Q: The target is large ribosomal subunit protein bL25 from Geotalea daltonii: MDQRILNVELRSKTGKGISRQLRRSESIPGVVYGKGIESVSVSLKTKELSNAIAGEGGRNHILTLKGGGSLDGQMVIVADLLQDSLKGLPLHVDLHKINLADKIKVKVKVNLVGTAAGVKEGGLLDFAMHEIEIECLPSHIPEHLDVDVTSLTLGHSIHIGDLKELPGIKVLGDPKASIISVLGRAKEEAAPVAEA

The starting minibinder is: GLSLEELKKEYKEAKKEMMNFARGLAKKGMSPKEIIENLSQYAKQKFGNYDIAYVLEGYKPFVKNPEQVIRILERYLKRQEKKYFKKLRKLQ

A model of the two together, with the target as the first chain:
Amino acid sequence: MDQRILNVELRSKTGKGISRQLRRSESIPGVVYGKGIESVSVSLKTKELSNAIAGEGGRNHILTLKGGGSLDGQMVIVADLLQDSLKGLPLHVDLHKINLADKIKVKVKVNLVGTAAGVKEGGLLDFAMHEIEIECLPSHIPEHLDVDVTSLTLGHSIHIGDLKELPGIKVLGDPKASIISVLGRAKEEAAPVAEA
Amino acid sequence: GLSLEELKKEYKEAKKEMMNFARGLAKKGMSPKEIIENLSQYAKQKFGNYDIAYVLEGYKPFVKNPEQVIRILERYLKRQEKKYFKKLRKLQ
């Protein structure tokens, strides 16, 4: 498993003014927490965080902290990341202490596979939930979850409860929540099938 | 600064900009796959947003015309707006 270094600095002050000041200096506020430690306020460089969570695996990489005193060598994962969802600029980060022997909760990307029958019928695919929360050991975190949409017909949905169980991975969330749907012509009045 | 209202305003302006860019590509007669490719690069280059690029690329096999691309982008951005504004209220 590839390990990445994340430099952090301990900070003693919190609040809106401090967070605003940190962002002007290209740093963001964060918190490190988990079993066996008290919550610790930190600051980190925006670029370093972005680089540490970039690429394959996204923000689910295991990070090793440096520069935080008693936090040095601590393995963490991004538990929550507040960012401008359009601009992708990190604004605040929650880092959860991990132990390789303990299960953790992470969000993983959904990867669509197959050809959707409902799309062949002229429906519009609606990818409502592009990430799903799972619980697994850190060594079992997949890059993504494949969801086969081949049998998804017009007007129907695939829900969290419809996903097949994978060894070592527990899918979390409301079983009735829609992941992917195919919208029918009645809901998609401008559907191009009618124009062909 | 970073007030709640300023962050919401910035998101809405960026959303409008992305929608206008997408509509412009559609008016040029680009194929739906070409529109997605350009939108994906625009999101990465303009905003550094690899998540939206990932989602748009996932749609590529399933879109049949430019209007569908515009509609999926609009639906996606509205959902992200709701999630983002909810998170901003909690940070307050």

A: All structures and binding effects here are computed, not measured.

Q: What does N49D+I72L do?

A: Computed binding goes down. The binder's loop residue Asn49 hydrogen-bonds to the backbone of target Ser85 and Leu86, whereas aspartate only grazes them, perhaps because it lacks the amide's hydrogen-bond donor. Leu72 meets target Leu124 as isoleucine does. The starting design remains the incumbent.

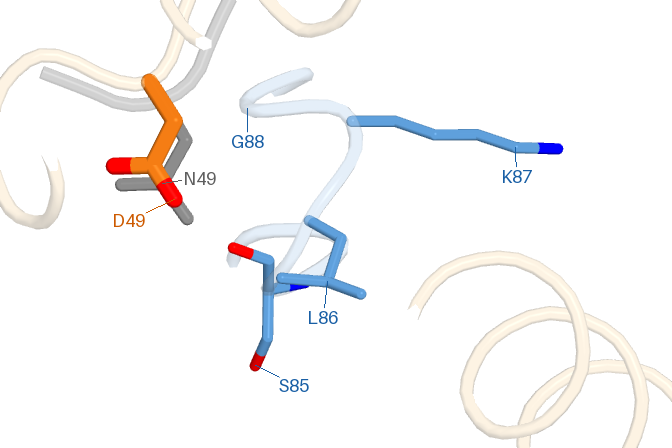
N49D beside target Ser85 and Leu86, with the old side chain gray, the new one orange and target residues blue. Dashes in these pictures mark polar contacts in a single prediction; the discussion ignores those that don't recur across predictions.

Q: How does A14E+R71Q+R79K fare?

A: It comes out far behind in the prediction. Glu14 in helix 1 gains a salt bridge to target Lys87, but helix 4 loses Arg71's bridge to target Glu188 and Arg79's to Asp126. Neutral glutamine and shorter lysine hardly reach the target, so these losses probably outweigh the gain.

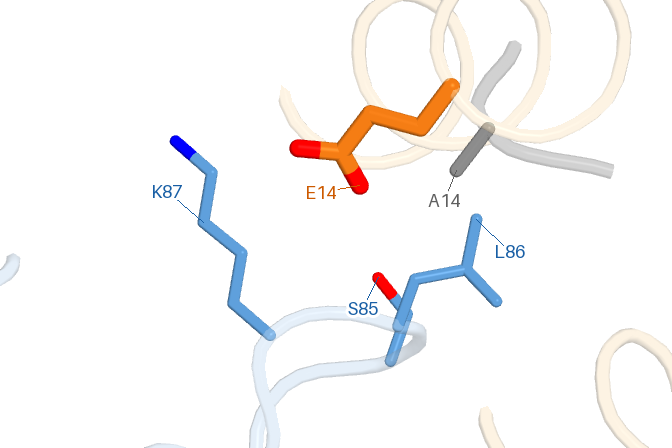
A14E near target Leu86 and Lys87.

Q: And E10P+R75Y?

A: That is a large predicted loss. Binder position 75 trades its salt bridge with target Asp126 for contact with Val193. Pro10 removes a like charge near target Asp84, but proline cannot donate a backbone hydrogen bond and may distort helix 1. Either edit could be responsible.

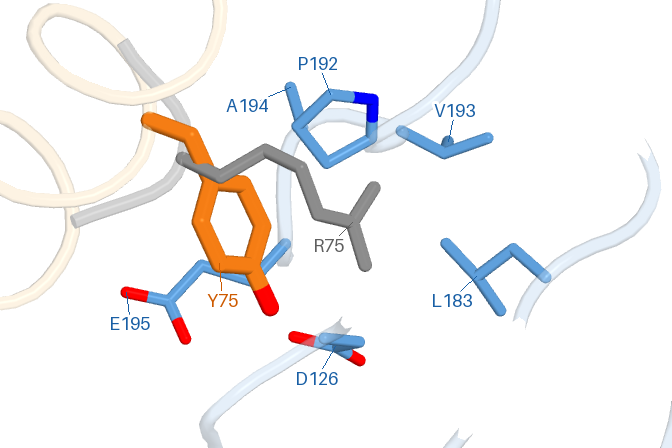
R75Y with target Asp126 and Val193.

Q: What about Q80L+L91F?

A: Computed binding is essentially unchanged, so the incumbent stays. In helix 4, Leu80 settles against target Ser85 with a backbone hydrogen bond, and Phe91 reaches target His92 as well as Leu82. Binder Tyr54 loses its hydrogen bond to target Val110's backbone, possibly offsetting these additions.

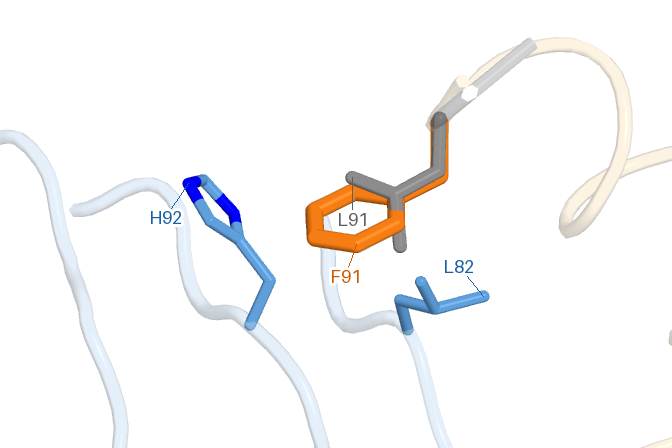
L91F beside target Leu82 and His92.

Q: Where does Y54R+Q68N+Y84L land?

A: It ranks about level with the incumbent. Binder Arg54 brings a like charge to target Lys109 and drops the bond to Val110. Leu84 keeps target Asp84 but lets go of Leu82 and Gln83, while Asn68 still touches target Leu124. The contacts do not explain why so little changes.

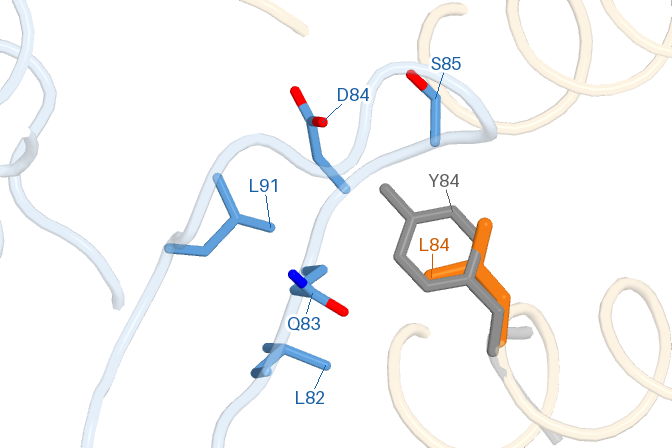
Y84L facing target Leu82, Gln83 and Asp84.

Q: What comes of Y11W+K64Q?

A: No real change in affinity is expected. The larger ring of Trp11 in helix 1 covers target Ser85 along with Leu86, and Gln64 in the binder's loop rests on target Val119 as lysine does. Both seem to preserve the existing fit.

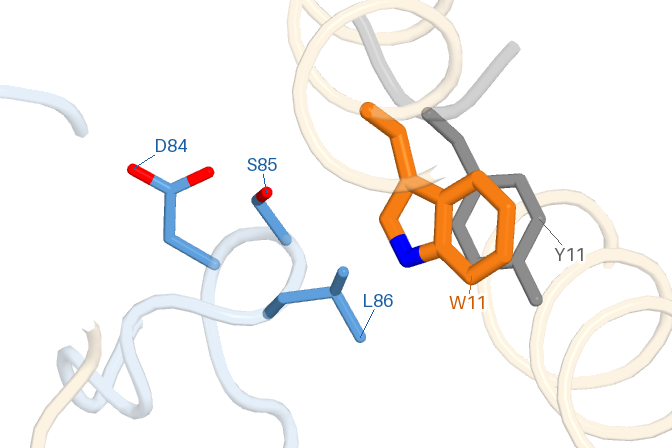
Y11W next to target Ser85 and Leu86.

Q: How about Y59F+E67Y?

A: The design ranks lower. Phe59 in helix 3 still lies against target Leu125 and Phe127, but without tyrosine's hydroxyl it cannot hydrogen-bond to the Phe127 backbone. Binder Tyr67 merely brushes target Glu195, making the missing bond the likelier cause.

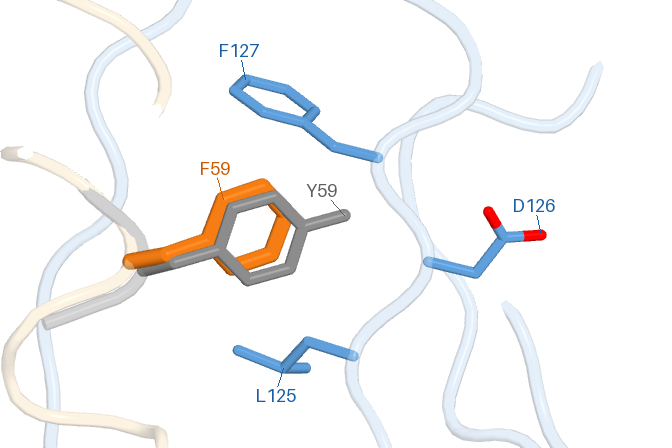
Y59F against target Leu125 and Phe127.

Q: What happens with Y59F+Q68P+Y84R?

A: Computed binding goes down sharply, and the complex cannot be modelled reliably. The binder again lacks the Tyr59 hydroxyl, proline may disturb helix 4 where it meets target Leu124, and arginine replaces the ring lying along target Leu82 to Asp84. Their effects cannot be separated.

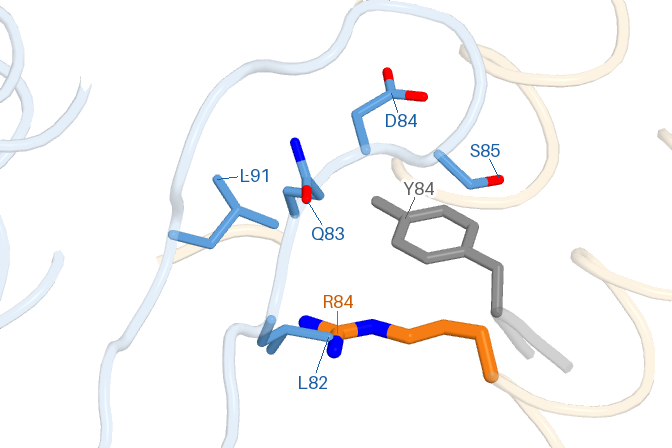
Y84R laid onto the incumbent's pose, near target Leu82, Gln83 and Asp84.

Q: And E67K+Q80E?

A: The prediction is roughly a tie. Binder position 67 has no lasting target contact with either charge, and position 80 gives up only a glancing touch on target Ser85 and His130. These helix 4 sites appear peripheral.

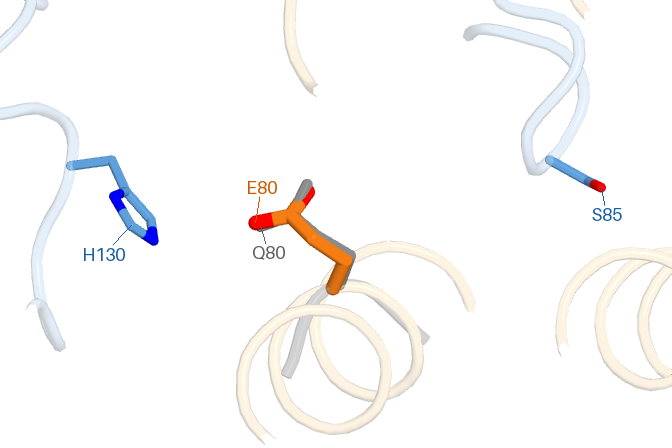
Q80E near target Ser85 and His130.

Q: What does Q68M+Q92W bring?

A: It is expected to reduce affinity. Met68 maintains the binder's contact with target Leu124, and the terminal Trp92 leans on target Arg20 and Arg23, adding a backbone hydrogen bond to Arg20. Those contacts look favorable and leave the loss unexplained.

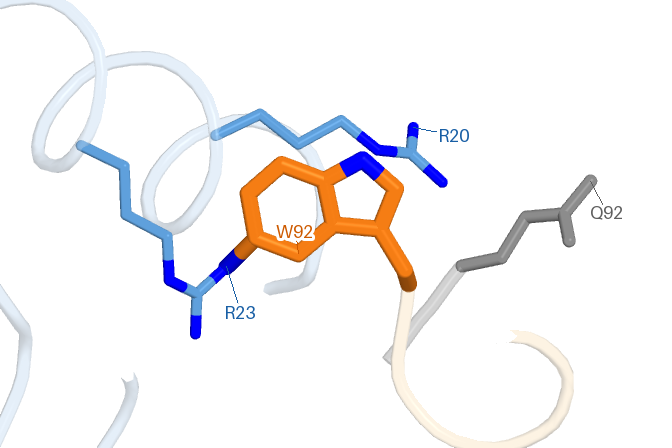
Q92W by target Arg20 and Arg23, with the old binder laid onto the new pose.

Q: How does Y59W+F62D+R79K compare?

A: It ranks much lower, with no dependable placement on the target. The incumbent's Phe62, in helix 3, fills a largely hydrophobic patch including target Leu112, Ala116, Val119, Leu125 and Val149, where burying aspartate's charge should be costly. Replacing binder Tyr59 and Arg79 also endangers their bonds to target Phe127 and Asp126.

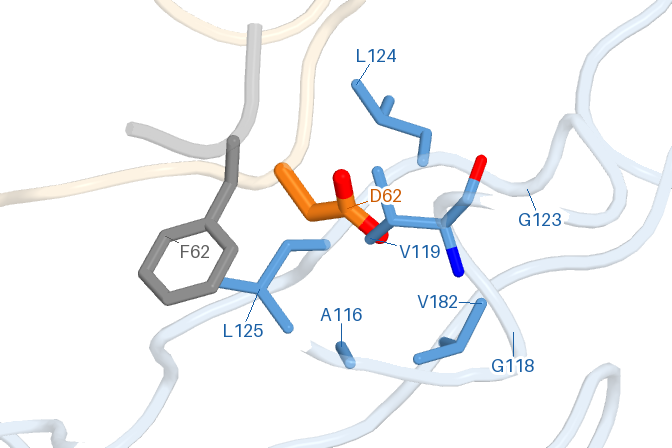
F62D laid onto the incumbent's pose, among target Ala116, Val119 and Leu125.

Q: What about G48W+N49Y+Q68S?

A: This is a predicted loss. Trp48 in the binder's loop finds target Leu86, but Tyr49 loses touch with the target, forfeiting asparagine's backbone hydrogen bonds. Short Ser68 scarcely reaches target Leu124. Added bulk apparently cannot make up for those interactions.

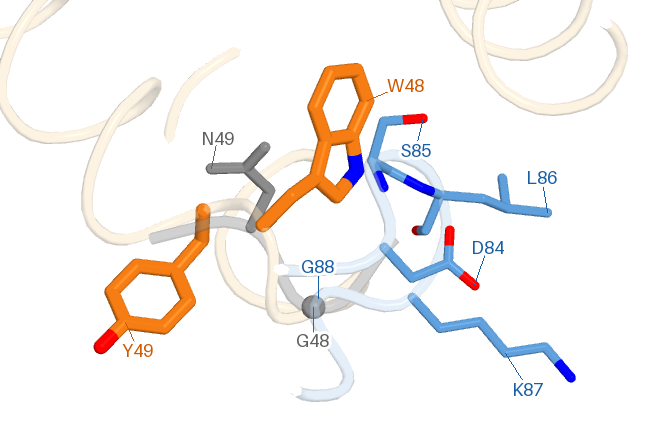
N49Y and G48W beside target Ser85, Leu86 and Lys87.

Q: Where does E10F+E67D+Y76F rank?

A: About even in the prediction, so it is set aside. Binder Phe10 removes the like charge near target Asp84 but finds no partner, and Phe76 contacts target His130. Asp67 forms a salt bridge with target Arg185, though that arginine now sits near binder Arg71, which may cancel the benefit.

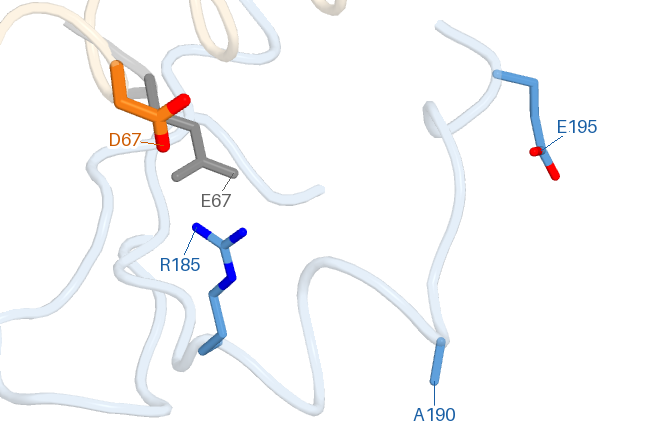
E67D with target Arg185.

Q: And F62I+Q68N?

A: Computed binding goes down steeply. The binder shifts: Ile62 keeps target Val119 but leaves the rest of the hydrophobic patch for Lys120 and Gly122, and Asn68 loses target Leu124. Q68N was tolerated in another combination, suggesting that a smaller, branched side chain cannot stand in for the Phe62 ring.

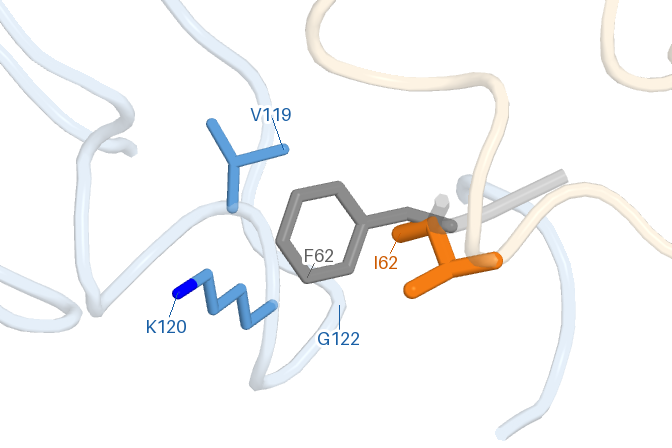
F62I near target Val119, Lys120 and Gly122, with the old binder laid onto the new pose.

Q: What does E10Q+Y59R+R79L do?

A: It falls far behind in the prediction, and its binding geometry is uncertain. Arginine puts a charge where binder Tyr59 meets hydrophobic target Leu125 and Phe127, and Leu79 cannot form a salt bridge with target Asp126. Both seem likelier causes than the mild edit at binder position 10.

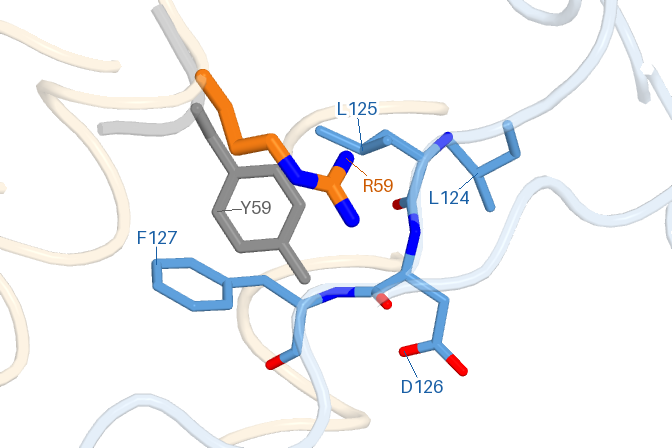
Y59R laid onto the incumbent's pose, by target Leu125, Asp126 and Phe127.

Q: How does G58Q+R75I fare?

A: Computed binding goes up, and this design becomes the incumbent. Gly58 in helix 3 only skims target Leu112. Glutamine spans the gap, hydrogen-bonding to target Asn111 and the Leu112 backbone while resting against Phe127. Binder Ile75 exchanges the bridge to target Asp126 for contact with Val193, so that bridge appears dispensable. Gln58 plausibly drives the gain, although neither edit appears alone.

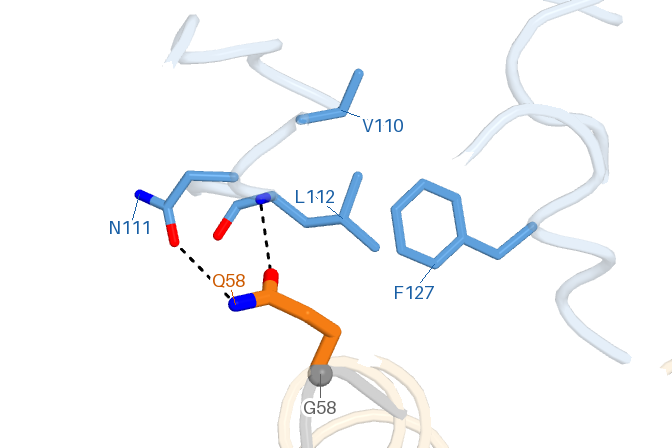
G58Q among target Asn111, Leu112 and Phe127.

Q: What about adding L7R+F47L+K87D?

A: It comes out ahead in the prediction and takes over as the incumbent. Leu47 in helix 2 keeps target Leu86 but releases Lys87, and binder Asn49 gains contact with target Gly88. Binder Arg7 hardly engages the target. Binder Asp87 stays against target Leu82 but loses lysine's salt bridge to Asp80. These contacts do not clearly account for the gain.

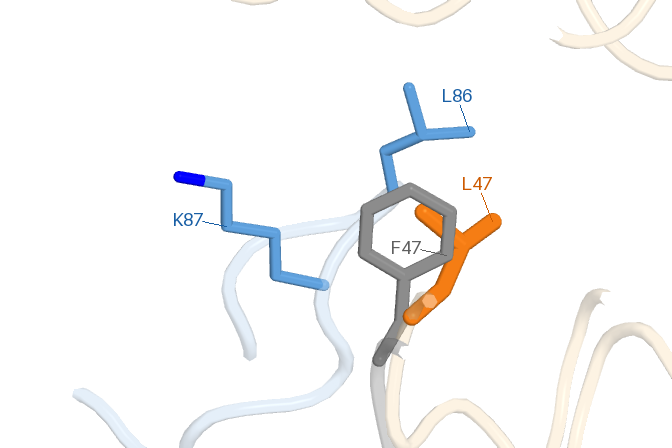
F47L beside target Leu86 and Lys87.

Q: Which design is best overall?

A: The one carrying L7R+F47L+G58Q+R75I+K87D, which ranks far higher than the start and has a confidently predicted interface.

Its sequence is: GLSLEERKKEYKEAKKEMMNFARGLAKKGMSPKEIIENLSQYAKQKLGNYDIAYVLEQYKPFVKNPEQVIRILEIYLKRQEKKYFKDLRKLQ

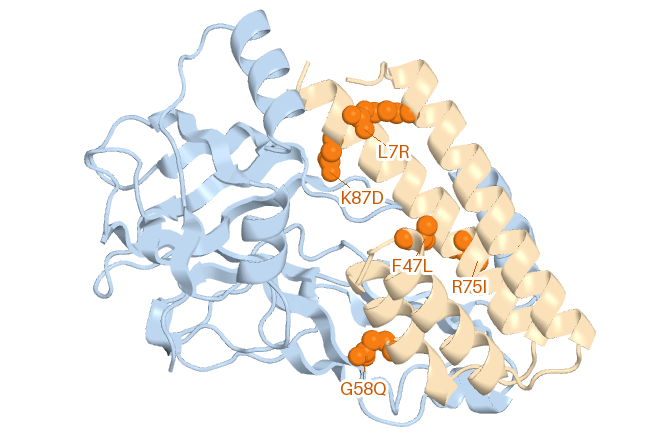
The final complex, with the target pale blue, the binder pale orange and side chains that differ from the start as orange spheres.

Q: What does this target want from a binder?

A: The predictions favor a helix 3 that combines aromatic packing with hydrogen bonds to the target's backbone. Phe62 fills the hydrophobic patch around target Val119 and Leu125, Tyr59 offers both ring and hydroxyl to target Phe127, and Gln58 reaches target Asn111 and Leu112.

On either side, they favor binder Asn49 bonding to the backbone of target Ser85 and Leu86, nonpolar side chains at binder positions 11, 47 and 52 around that leucine, and binder Arg79 paired with target Asp126. Binder positions 68, 71 and 72 cover target Leu124, while 64, 67 and 80 appear more forgiving.

The models argue against charge at binder positions 59 and 62, a smaller residue at 62, prolines within helices, and replacing Asn49 or Arg79, though all this evidence comes from combined edits. An extra salt bridge or bulky contact at the edge does not by itself promise a predicted gain.